Designing a four-helix minibinder against the ancillary SecYEG translocon subunit of Aquisalimonas

The target was the ancillary subunit of the SecYEG translocon, the channel through which bacteria move proteins across their inner membrane, taken from Aquisalimonas. The starting design was a minibinder of 76 residues folded into four helices. It sat with its first, third and fourth helices against the target, while the second made little contact. Structures and outcomes alike were computed, not measured, so the effects described here are plausible predictions that no experiment has confirmed.

Target sequence: MSDEEQVEKLREWWQEHGRAVIAGIIIAVGGVIGWQQWGAYQDRQAEAASATYMQFVEARDTGADADTVVRRGQRVLDDFGSSTYAAMAGMQLATYQAQQDAADDAVDTLQWVIDNAADKPFRDLARLRLAQIHYGHDRLDDALAVLEDAEDGPYEGRYEELRGDIHAARGDREEARTAYRNALDADAVSGMRRTLIELKLNEMGGEASA

Starting binder sequence: GPHERLFEYYLREVAEKSAGDDPASEAFRADLAEAARRAKDGEAAIGVLVAALDALDDDDIPLARKIIREYLEKIR

Backbone model:
Amino acid sequence: MSDEEQVEKLREWWQEHGRAVIAGIIIAVGGVIGWQQWGAYQDRQAEAASATYMQFVEARDTGADADTVVRRGQRVLDDFGSSTYAAMAGMQLATYQAQQDAADDAVDTLQWVIDNAADKPFRDLARLRLAQIHYGHDRLDDALAVLEDAEDGPYEGRYEELRGDIHAARGDREEARTAYRNALDADAVSGMRRTLIELKLNEMGGEASA
Amino acid sequence: GPHERLFEYYLREVAEKSAGDDPASEAFRADLAEAARRAKDGEAAIGVLVAALDALDDDDIPLARKIIREYLEKIR
């Protein structure tokens, strides 16, 4: 087979399959560009969310008026609700609102974090804080209801201790003892916190399992 | 940018709050270093650091460590 015949066969193959090869290249290039543009978009959104979060923290830390602090915090939730920064802002905003004696607003903000945060650690922490606010305002049934919805995770010891506190406040001594024992059995309870829970259990007429 | 500065800020805060020489603090810092090395999503990692820092502010090193270990299991 001559070199000229081999070249002609390559040209004929290209004419038959060239469109498919070119289309495959265009699809591959388009896929790479699309993947790169998606990555760049995600990076810009993370930077925008972090910048908006920092504006909120700056207003709070420099002592801007309460309406400005709340508005900037809410903007993170509204504009970047699926980001970690919205969950972070929600926790900080709820703390700020509680410090401003706006407990009902703090409750609403914490409920938003529970309902919308993608990050499990923030849902878990928001449940703890919401139950604590209810407990501190003598809304004992509401506090228990929040804890009933708790997900499995590292906060079990904290939830059971608070459940014990709530039952103690209700005068439900047996339920308080059970909750405090459950808290002492949790993996993440040691040191000073363990000692304090043991004291609470003793006040309810119980004894920690040795 | 601000994203990267926040990651570095919270990583430093967590490391400082866990700087003790006791075995619990050393174990936590080992898990923290592993989490920082394996983190693929900087935003998710910031969230974990903030949650761990909240526990460390309450001197609850066991809780902080469990938060980090749950994250490590998630990204396995």

In the starting model, the binder's first helix placed Leu6 among target residues Tyr53, Met54 and Tyr85. Nearby, Pro2 lay against Glu47 and Ser50, His3 met Ala46 and Tyr85, and Tyr10 hydrogen-bonded to Tyr53. On the third helix, Glu43 reached the Ser83 to Tyr85 stretch, Ile46 and Val50 covered Met88, and Asp54 and Asp58 formed salt bridges with target arginines. On the fourth, Leu63 and Ile67 rested on Pro154 and Tyr155, and Glu70 paired with Lys120. Each round below tested one or more mutations on the incumbent, the best design so far.

The first round tested Asp60Gln, in the loop before the fourth helix. Asp60 formed salt bridges with the target's Arg158 and Arg193. For binding to the target, Asp60Gln was predicted to be beneficial, and it became part of the incumbent. The Gln60 side chain hydrogen-bonded to the backbone of target Ser190 instead. The binder's Asp58 still paired with both arginines, which may be why the charge at position 60 could be spared.

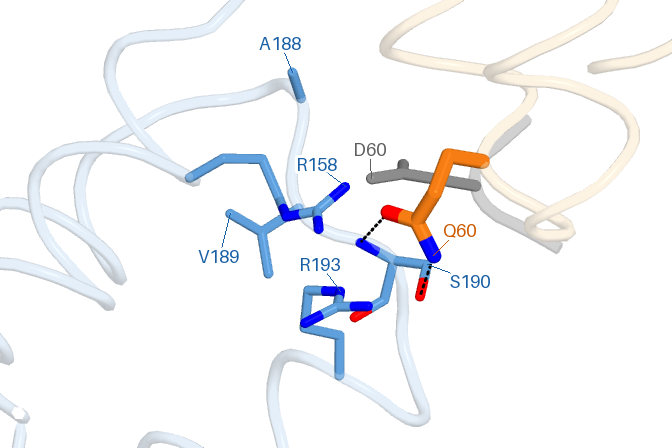
Close-up of Asp60Gln, with the old side chain in gray, the new one in orange and target residues, including Arg158, Ser190 and Arg193, in blue. Only one of the repeated predictions is pictured each time, with dashes for its possible hydrogen bonds; the text follows the consensus of the predictions, so the two can differ.

The second round combined Leu6Met + Asp58Asn + Lys74Arg. Leu6 was buried among the target's Ser50, Tyr53, Met54 and Tyr85, Asp58 held Arg158 and Arg193, and Lys74 only grazed Ala118. The triple variant showed much reduced predicted binding to the target, and the incumbent stood. The model could not place it reliably, so no new contacts can be read. Asparagine lacks the charge needed for Asp58's salt bridges, a possible contributor, but the three mutations were not separated.

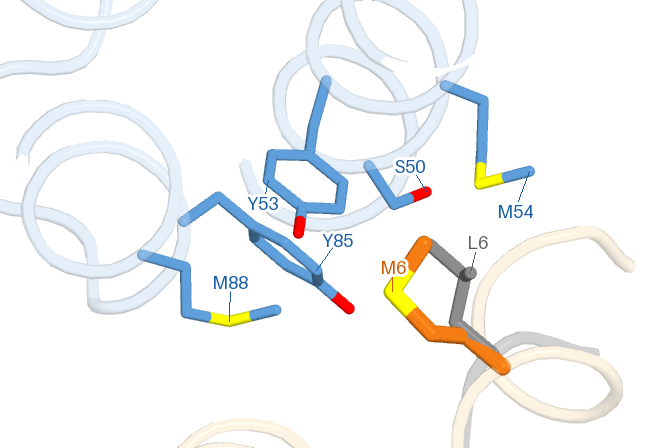
Close-up of Leu6Met beside target residues Ser50, Tyr53, Met54, Tyr85 and Met88.

Next came Pro2Thr, near the start of the first helix. Pro2 packed against the target's Ser50, Ala51 and Met54. I'd call Pro2Thr a predicted winner for binding the target, and it was carried forward. Thr2 kept its packing on Ser50 and Ala51, gave up Met54, and gained a hydrogen bond from its own backbone to Glu47. Proline lacks a backbone N-H, so its removal may have made this end of the binder better able to hydrogen-bond.

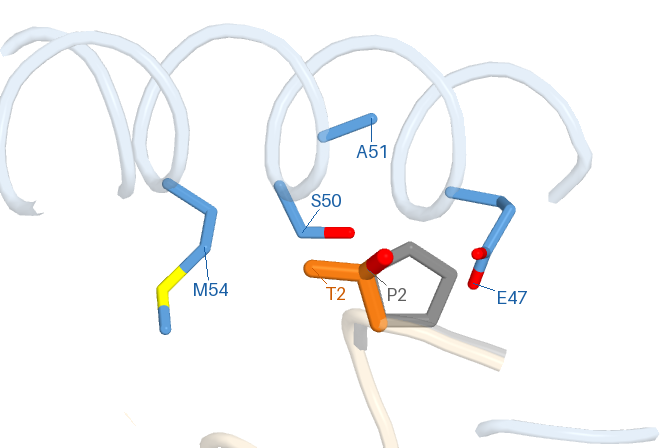
Close-up of Pro2Thr, with the old binder laid onto the new pose, near target residues Glu47, Ser50, Ala51 and Met54.

The fourth round joined Ala39Gly + Glu43Pro + Leu49Met. Ala39 and Leu49 both packed on the target's Trp35, while Glu43 lay against Ala46 and Tyr85 and hydrogen-bonded to Ser83 and Thr84. For binding to the target, this combination was predicted to be strongly detrimental, and it was set aside. The binder shifted, positions 39 and 49 lost Trp35, and Pro43 kept only a backbone hydrogen bond to Thr84. Proline has no polar side chain to replace glutamate's, though the shares of the three mutations remain unknown.

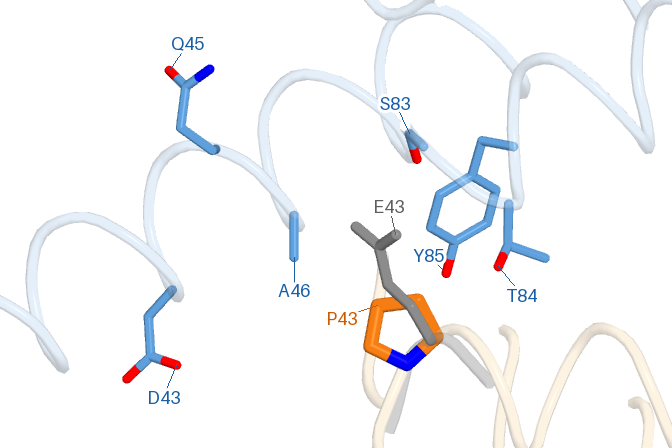
Close-up of Glu43Pro near target residues Asp43, Ala46, Ser83, Thr84 and Tyr85.

Gly1Ser was then tested at the binder's first residue, where Gly1 made only faint contact with the target's Glu47. The Gly1Ser variant showed essentially unchanged predicted binding to the target, and the incumbent was kept. Ser1 touched Glu47 just as lightly. A small side chain at the edge of the interface probably had little to add.

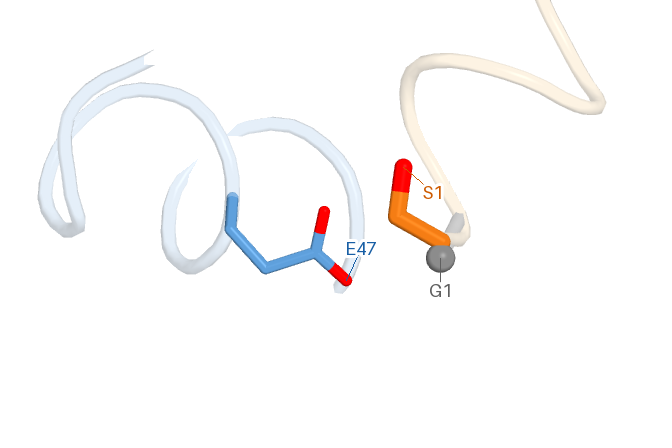
Close-up of Gly1Ser beside target residue Glu47.

The sixth round put together Glu43Asp + Leu63Ile + Ile67Glu. Glu43 made the contacts with Ala46, Ser83, Thr84 and Tyr85 already described, Leu63 packed on Pro154 and Tyr155, and Ile67 packed on Pro121, Pro154 and Tyr155. I'd call the combination a predicted loser for binding the target, by a wide margin, and it was not adopted. No dependable placement emerged for the variant. Putting a charged glutamate where Ile67 met apolar surface is one likely cause, but the round cannot single it out.

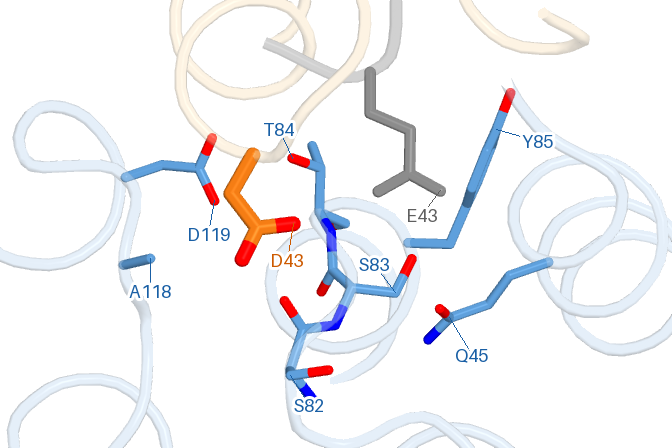
Close-up of Glu43Asp, with the variant laid onto the earlier design's pose, near target residues Ser83, Thr84, Tyr85 and Asp119.

Round seven brought Ala45Gly + Asp58Glu + Glu70Lys. Ala45 packed on the target's Trp35, Asp58 bridged Arg158 and Arg193, and Glu70 packed on Lys120 and Pro154 and formed a salt bridge with Lys120, despite lying near the like-charged Asp124. For binding to the target, the trio was predicted to be strongly detrimental, and the incumbent remained. Gly45 lost Trp35, whereas Glu58 kept both arginines and added Arg129. Lys70 touched only Gly153, and its positive charge could no longer pair with Lys120, which may explain part of the loss.

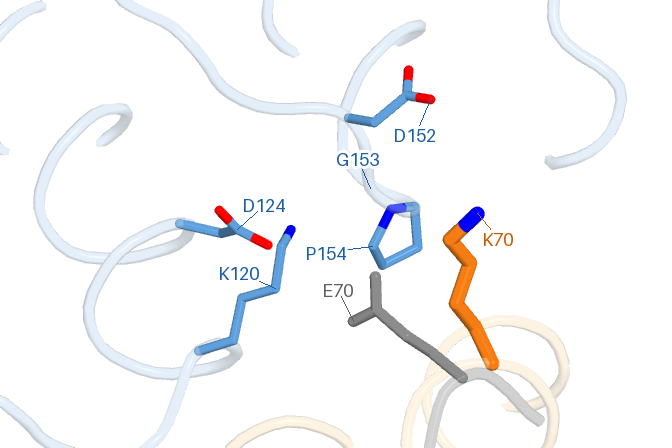
Close-up of Glu70Lys near target residues Lys120, Asp124, Gly153 and Pro154.

Ala44Lys followed, on the third helix, where Ala44 lightly touched the target's Thr84 and Asp119. The Ala44Lys variant showed reduced predicted binding to the target, so the incumbent was retained. Lys44 made the same light contacts, but the binder shifted and its Glu43 moved off Ala46 while packing on Ser83 and Thr84. The longer side chain may have been awkward to fit here, though the contacts do not settle it.

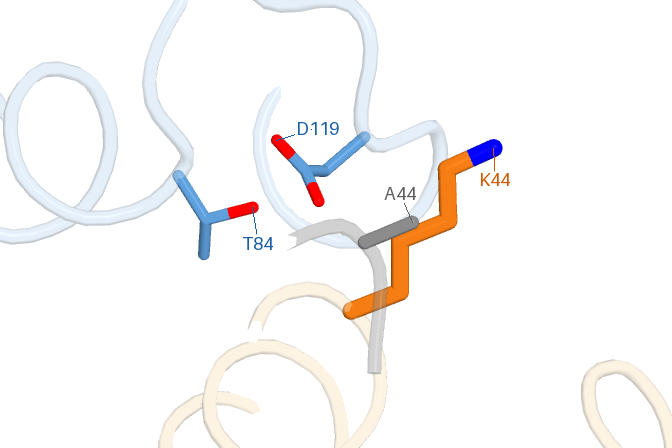
Close-up of Ala44Lys beside target residues Thr84 and Asp119.

The ninth round tested Arg5Asn on the first helix. Arg5 had only slight contact with the target's Met54. I'd call Arg5Asn a strong predicted loser for binding the target, and the incumbent did not change. Asn5 touched nothing consistently, the pose moved, and the neighboring Thr2 lost its hydrogen bond to Glu47 and its packing on Ser50 and Ala51. Arg5's own contacts were too few to account for so large an effect.

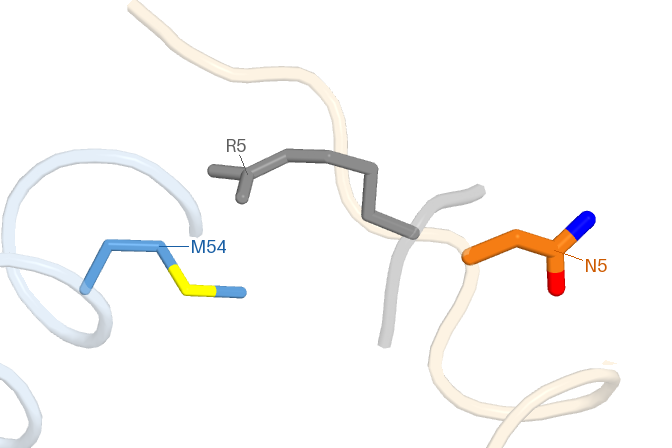
Close-up of Arg5Asn beside target residue Met54.

Arg29Lys changed the second helix, where Arg29 brushed the target's Gly24 and Ile27. For binding to the target, Arg29Lys was predicted to be strongly detrimental, and it was dropped. Lys29 held no lasting contact and the binder settled differently. The positive charge was preserved, so charge alone cannot explain the result, and the sparse contacts offer no firm reason.

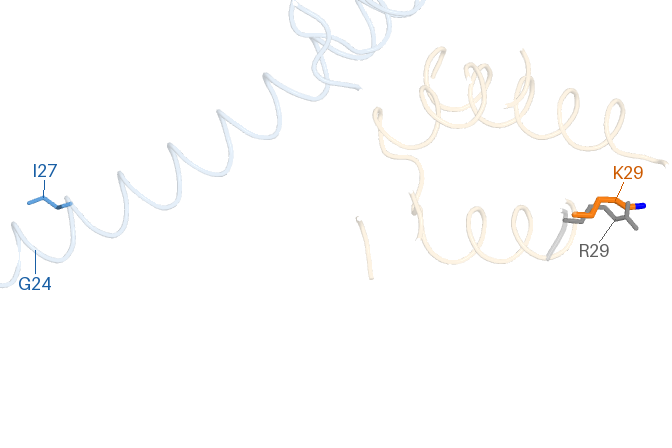
Close-up of Arg29Lys beside target residues Gly24 and Ile27.

Asp41Ser was tested in the loop before the third helix, where Asp41 grazed the target's Gln42. The Asp41Ser variant showed virtually unchanged predicted binding to the target, and the incumbent stayed in place. Ser41 grazed Gln37 instead, and the binder's Glu43 lost its packing on Ala46. With so little contact before or after, this position probably carried little of the interface.

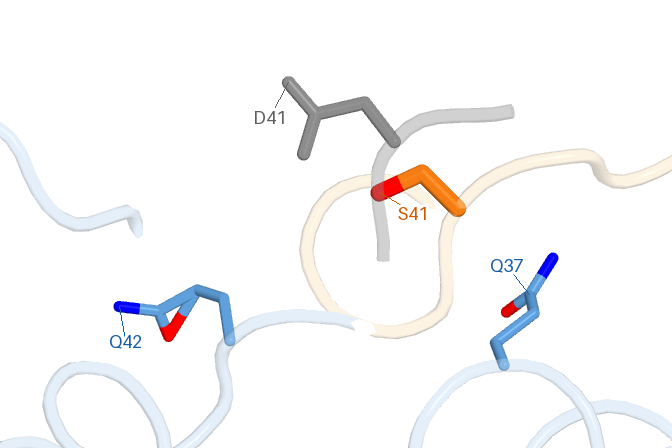
Close-up of Asp41Ser beside target residues Gln37 and Gln42.

The twelfth round examined Glu8Tyr, on the first helix, where Glu8 had no steady contact with the target. I'd call Glu8Tyr about neutral, by prediction, for binding the target, and the incumbent was left as it was. Tyr8 made slight contact with Trp35, while the binder's Glu4 and Phe7 gained packing on Trp35 and Trp38. The added aromatic ring seemingly found too little surface to matter.

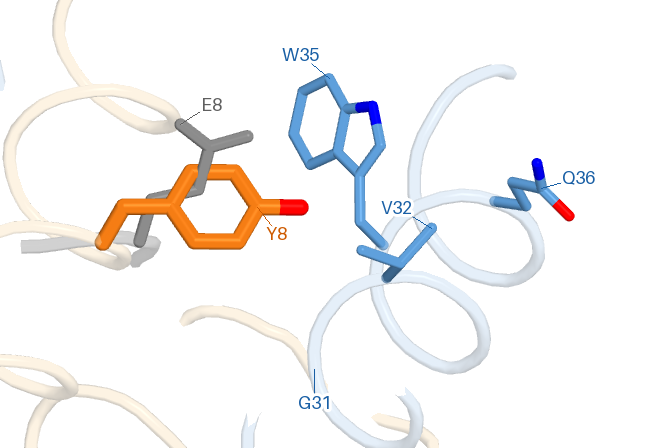
Close-up of Glu8Tyr near target residues Gly31, Val32, Trp35 and Gln36.

Then came Leu6Ile + Glu8Gln + Ala39Arg. Leu6 packed on the target's Ser50, Tyr53, Met54 and Tyr85, Glu8 touched nothing steadily, and Ala39 lay on Trp35. For binding to the target, this set was predicted to be strongly detrimental, and it was not kept. Ile6 lost Tyr53, Arg39 lost Trp35, Gln8 made no steady contact, and the shifted pose broke Tyr10's hydrogen bond to Tyr53. A bulky, charged arginine may have suited the small alanine's place poorly, but the mutations were not tested apart.

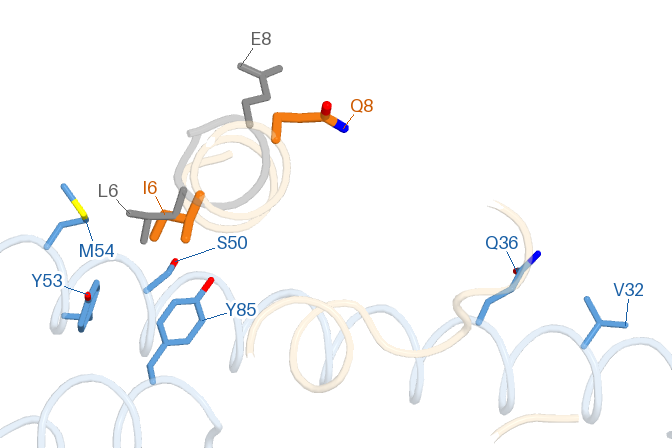
Close-up of Leu6Ile + Glu8Gln near target residues Val32, Gln36, Ser50, Tyr53, Met54 and Tyr85.

Glu70Asp returned to the fourth helix, where Glu70 packed on the target's Lys120 and Pro154 and formed a salt bridge with Lys120. The Glu70Asp variant showed reduced predicted binding to the target, and the incumbent held. Asp70 only skimmed Pro154 and the salt bridge was gone. Aspartate carries the same charge on a shorter side chain, so reach was the likely difficulty.

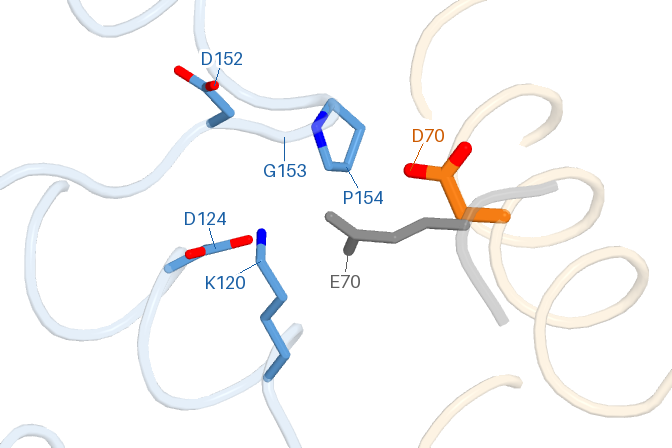
Close-up of Glu70Asp near target residues Lys120, Asp124, Gly153 and Pro154.

Phe7Tyr altered the first helix at a residue that packed on the target's Trp35. I'd call Phe7Tyr close to neutral, by prediction, for binding the target, and the incumbent went on unaltered. Tyr7 had no steady contact there. The packing of Phe7 on Trp35 was apparently worth little to the predicted outcome.

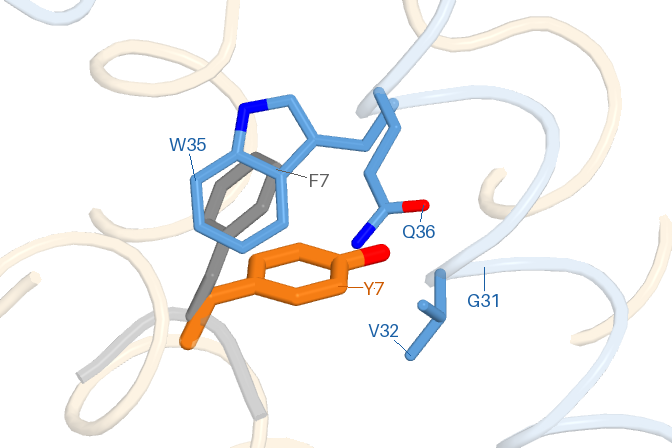
Close-up of Phe7Tyr near target residues Gly31, Val32, Trp35 and Gln36.

The sixteenth round combined Gly1Ser + Pro62Ala + Lys66Ala. Gly1 barely met the target's Glu47, Pro62 packed on Ala188 and Ser190, and Lys66 packed on Pro154 and Ala188 and formed a salt bridge with Asp187. For binding to the target, the combination was predicted to be beneficial, and all three mutations entered the incumbent. Ala62 kept Ala188, Ala66 kept Pro154, and the binder's Leu63 gained Ala188, although the salt bridge was lost. Smaller side chains may have let Leu63 pack more fully. Gly1Ser had been neutral alone, but Pro62Ala and Lys66Ala were never separated.

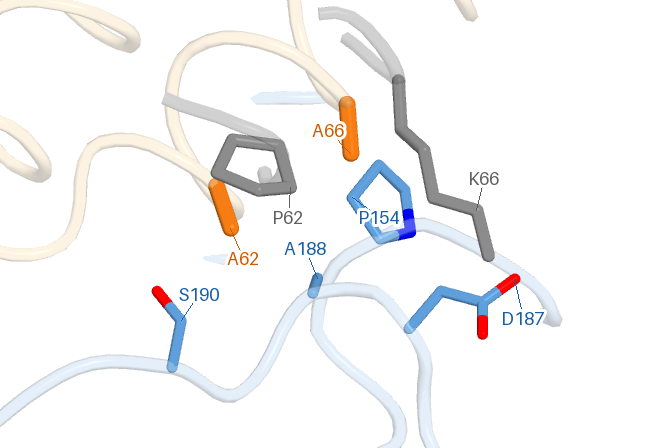
Close-up of Pro62Ala + Lys66Ala near target residues Pro154, Asp187, Ala188 and Ser190.

Ala51Leu was tested on the third helix, where Ala51 lightly touched the target's Pro121, Phe122 and Tyr155. The Ala51Leu variant showed nearly unchanged predicted binding to the target, and the incumbent was kept. Leu51 packed on Pro121, Phe122 and Leu125, but the binder's Asp54, Ile67 and Glu70 each lost a packing contact. The larger side chain probably gained contact at its neighbors' expense.

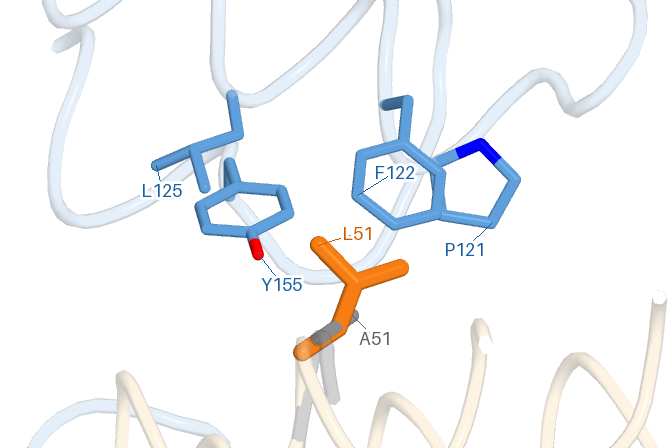
Close-up of Ala51Leu near target residues Pro121, Phe122, Leu125 and Tyr155.

Leu11Lys changed a first-helix residue that packed on the target's Ala28. I'd call Leu11Lys roughly neutral, by prediction, for binding the target, and the incumbent was unchanged. Lys11 made no steady contact. The single apolar contact that disappeared was probably a minor one.

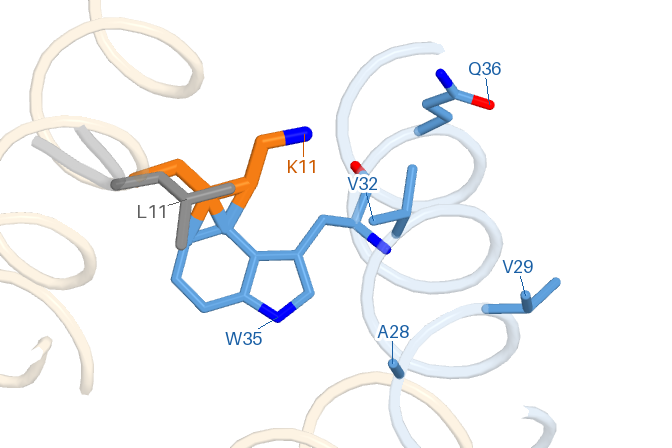
Close-up of Leu11Lys near target residues Ala28, Val29, Val32, Trp35 and Gln36.

The best design overall was therefore the incumbent from the sixteenth round, which carried Gly1Ser + Pro2Thr + Asp60Gln + Pro62Ala + Lys66Ala. It was predicted to bind far better than the starting design, and its interface was modelled with confidence.

Final binder sequence: STHERLFEYYLREVAEKSAGDDPASEAFRADLAEAARRAKDGEAAIGVLVAALDALDDDQIALARAIIREYLEKIR

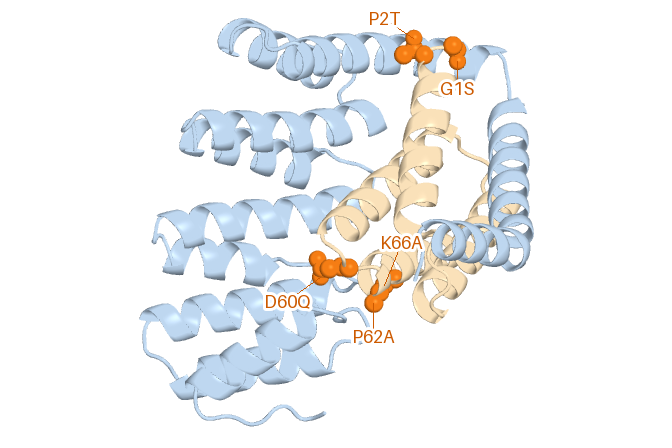
The whole final complex, with the target in pale blue, the binder in pale orange and the side chains that differ from the starting design shown as orange spheres.

Taken together, the predictions favor a binder that sets apolar side chains between acidic ones matched to the target's basic residues. On the first helix, Leu6 fills the pocket formed by Ser50, Tyr53, Met54 and Tyr85; methionine and isoleucine there appeared only in losing combinations, so leucine is the safer choice, not a proven need. Threonine is favored over proline at position 2, beside Glu47. On the third helix, Glu43 serves Ser83 and Thr84, and Asp58 serves Arg158 and Arg193. Replacements at both lost ground only in company, and Asp58Glu even kept its salt bridges, so the case for these exact residues is suggestive.

On the fourth helix, the clearest need is glutamate at position 70, long enough and negative enough to pair with Lys120: aspartate weakened predicted binding on its own, and lysine failed within a combination. Leu63 and Ile67 offer apolar cover for Pro154 and Tyr155, and a charge at position 67 looks risky. Small alanines at positions 62 and 66 are favored as a pair. At position 60, glutamine is preferred to aspartate, although its hydrogen bond to Ser190 was not among the final model's listed contacts.

The predictions also advise against lysine at position 44, and against replacing Arg5 with asparagine or Arg29 with lysine, even though those arginines barely touch the target. Alanine at position 39 is best left alone, since glycine and arginine both featured in losing combinations. Positions 1, 7, 11, 41 and 51 tolerated the single changes tried, as did position 8 with tyrosine, so they offer freedom but little expected gain.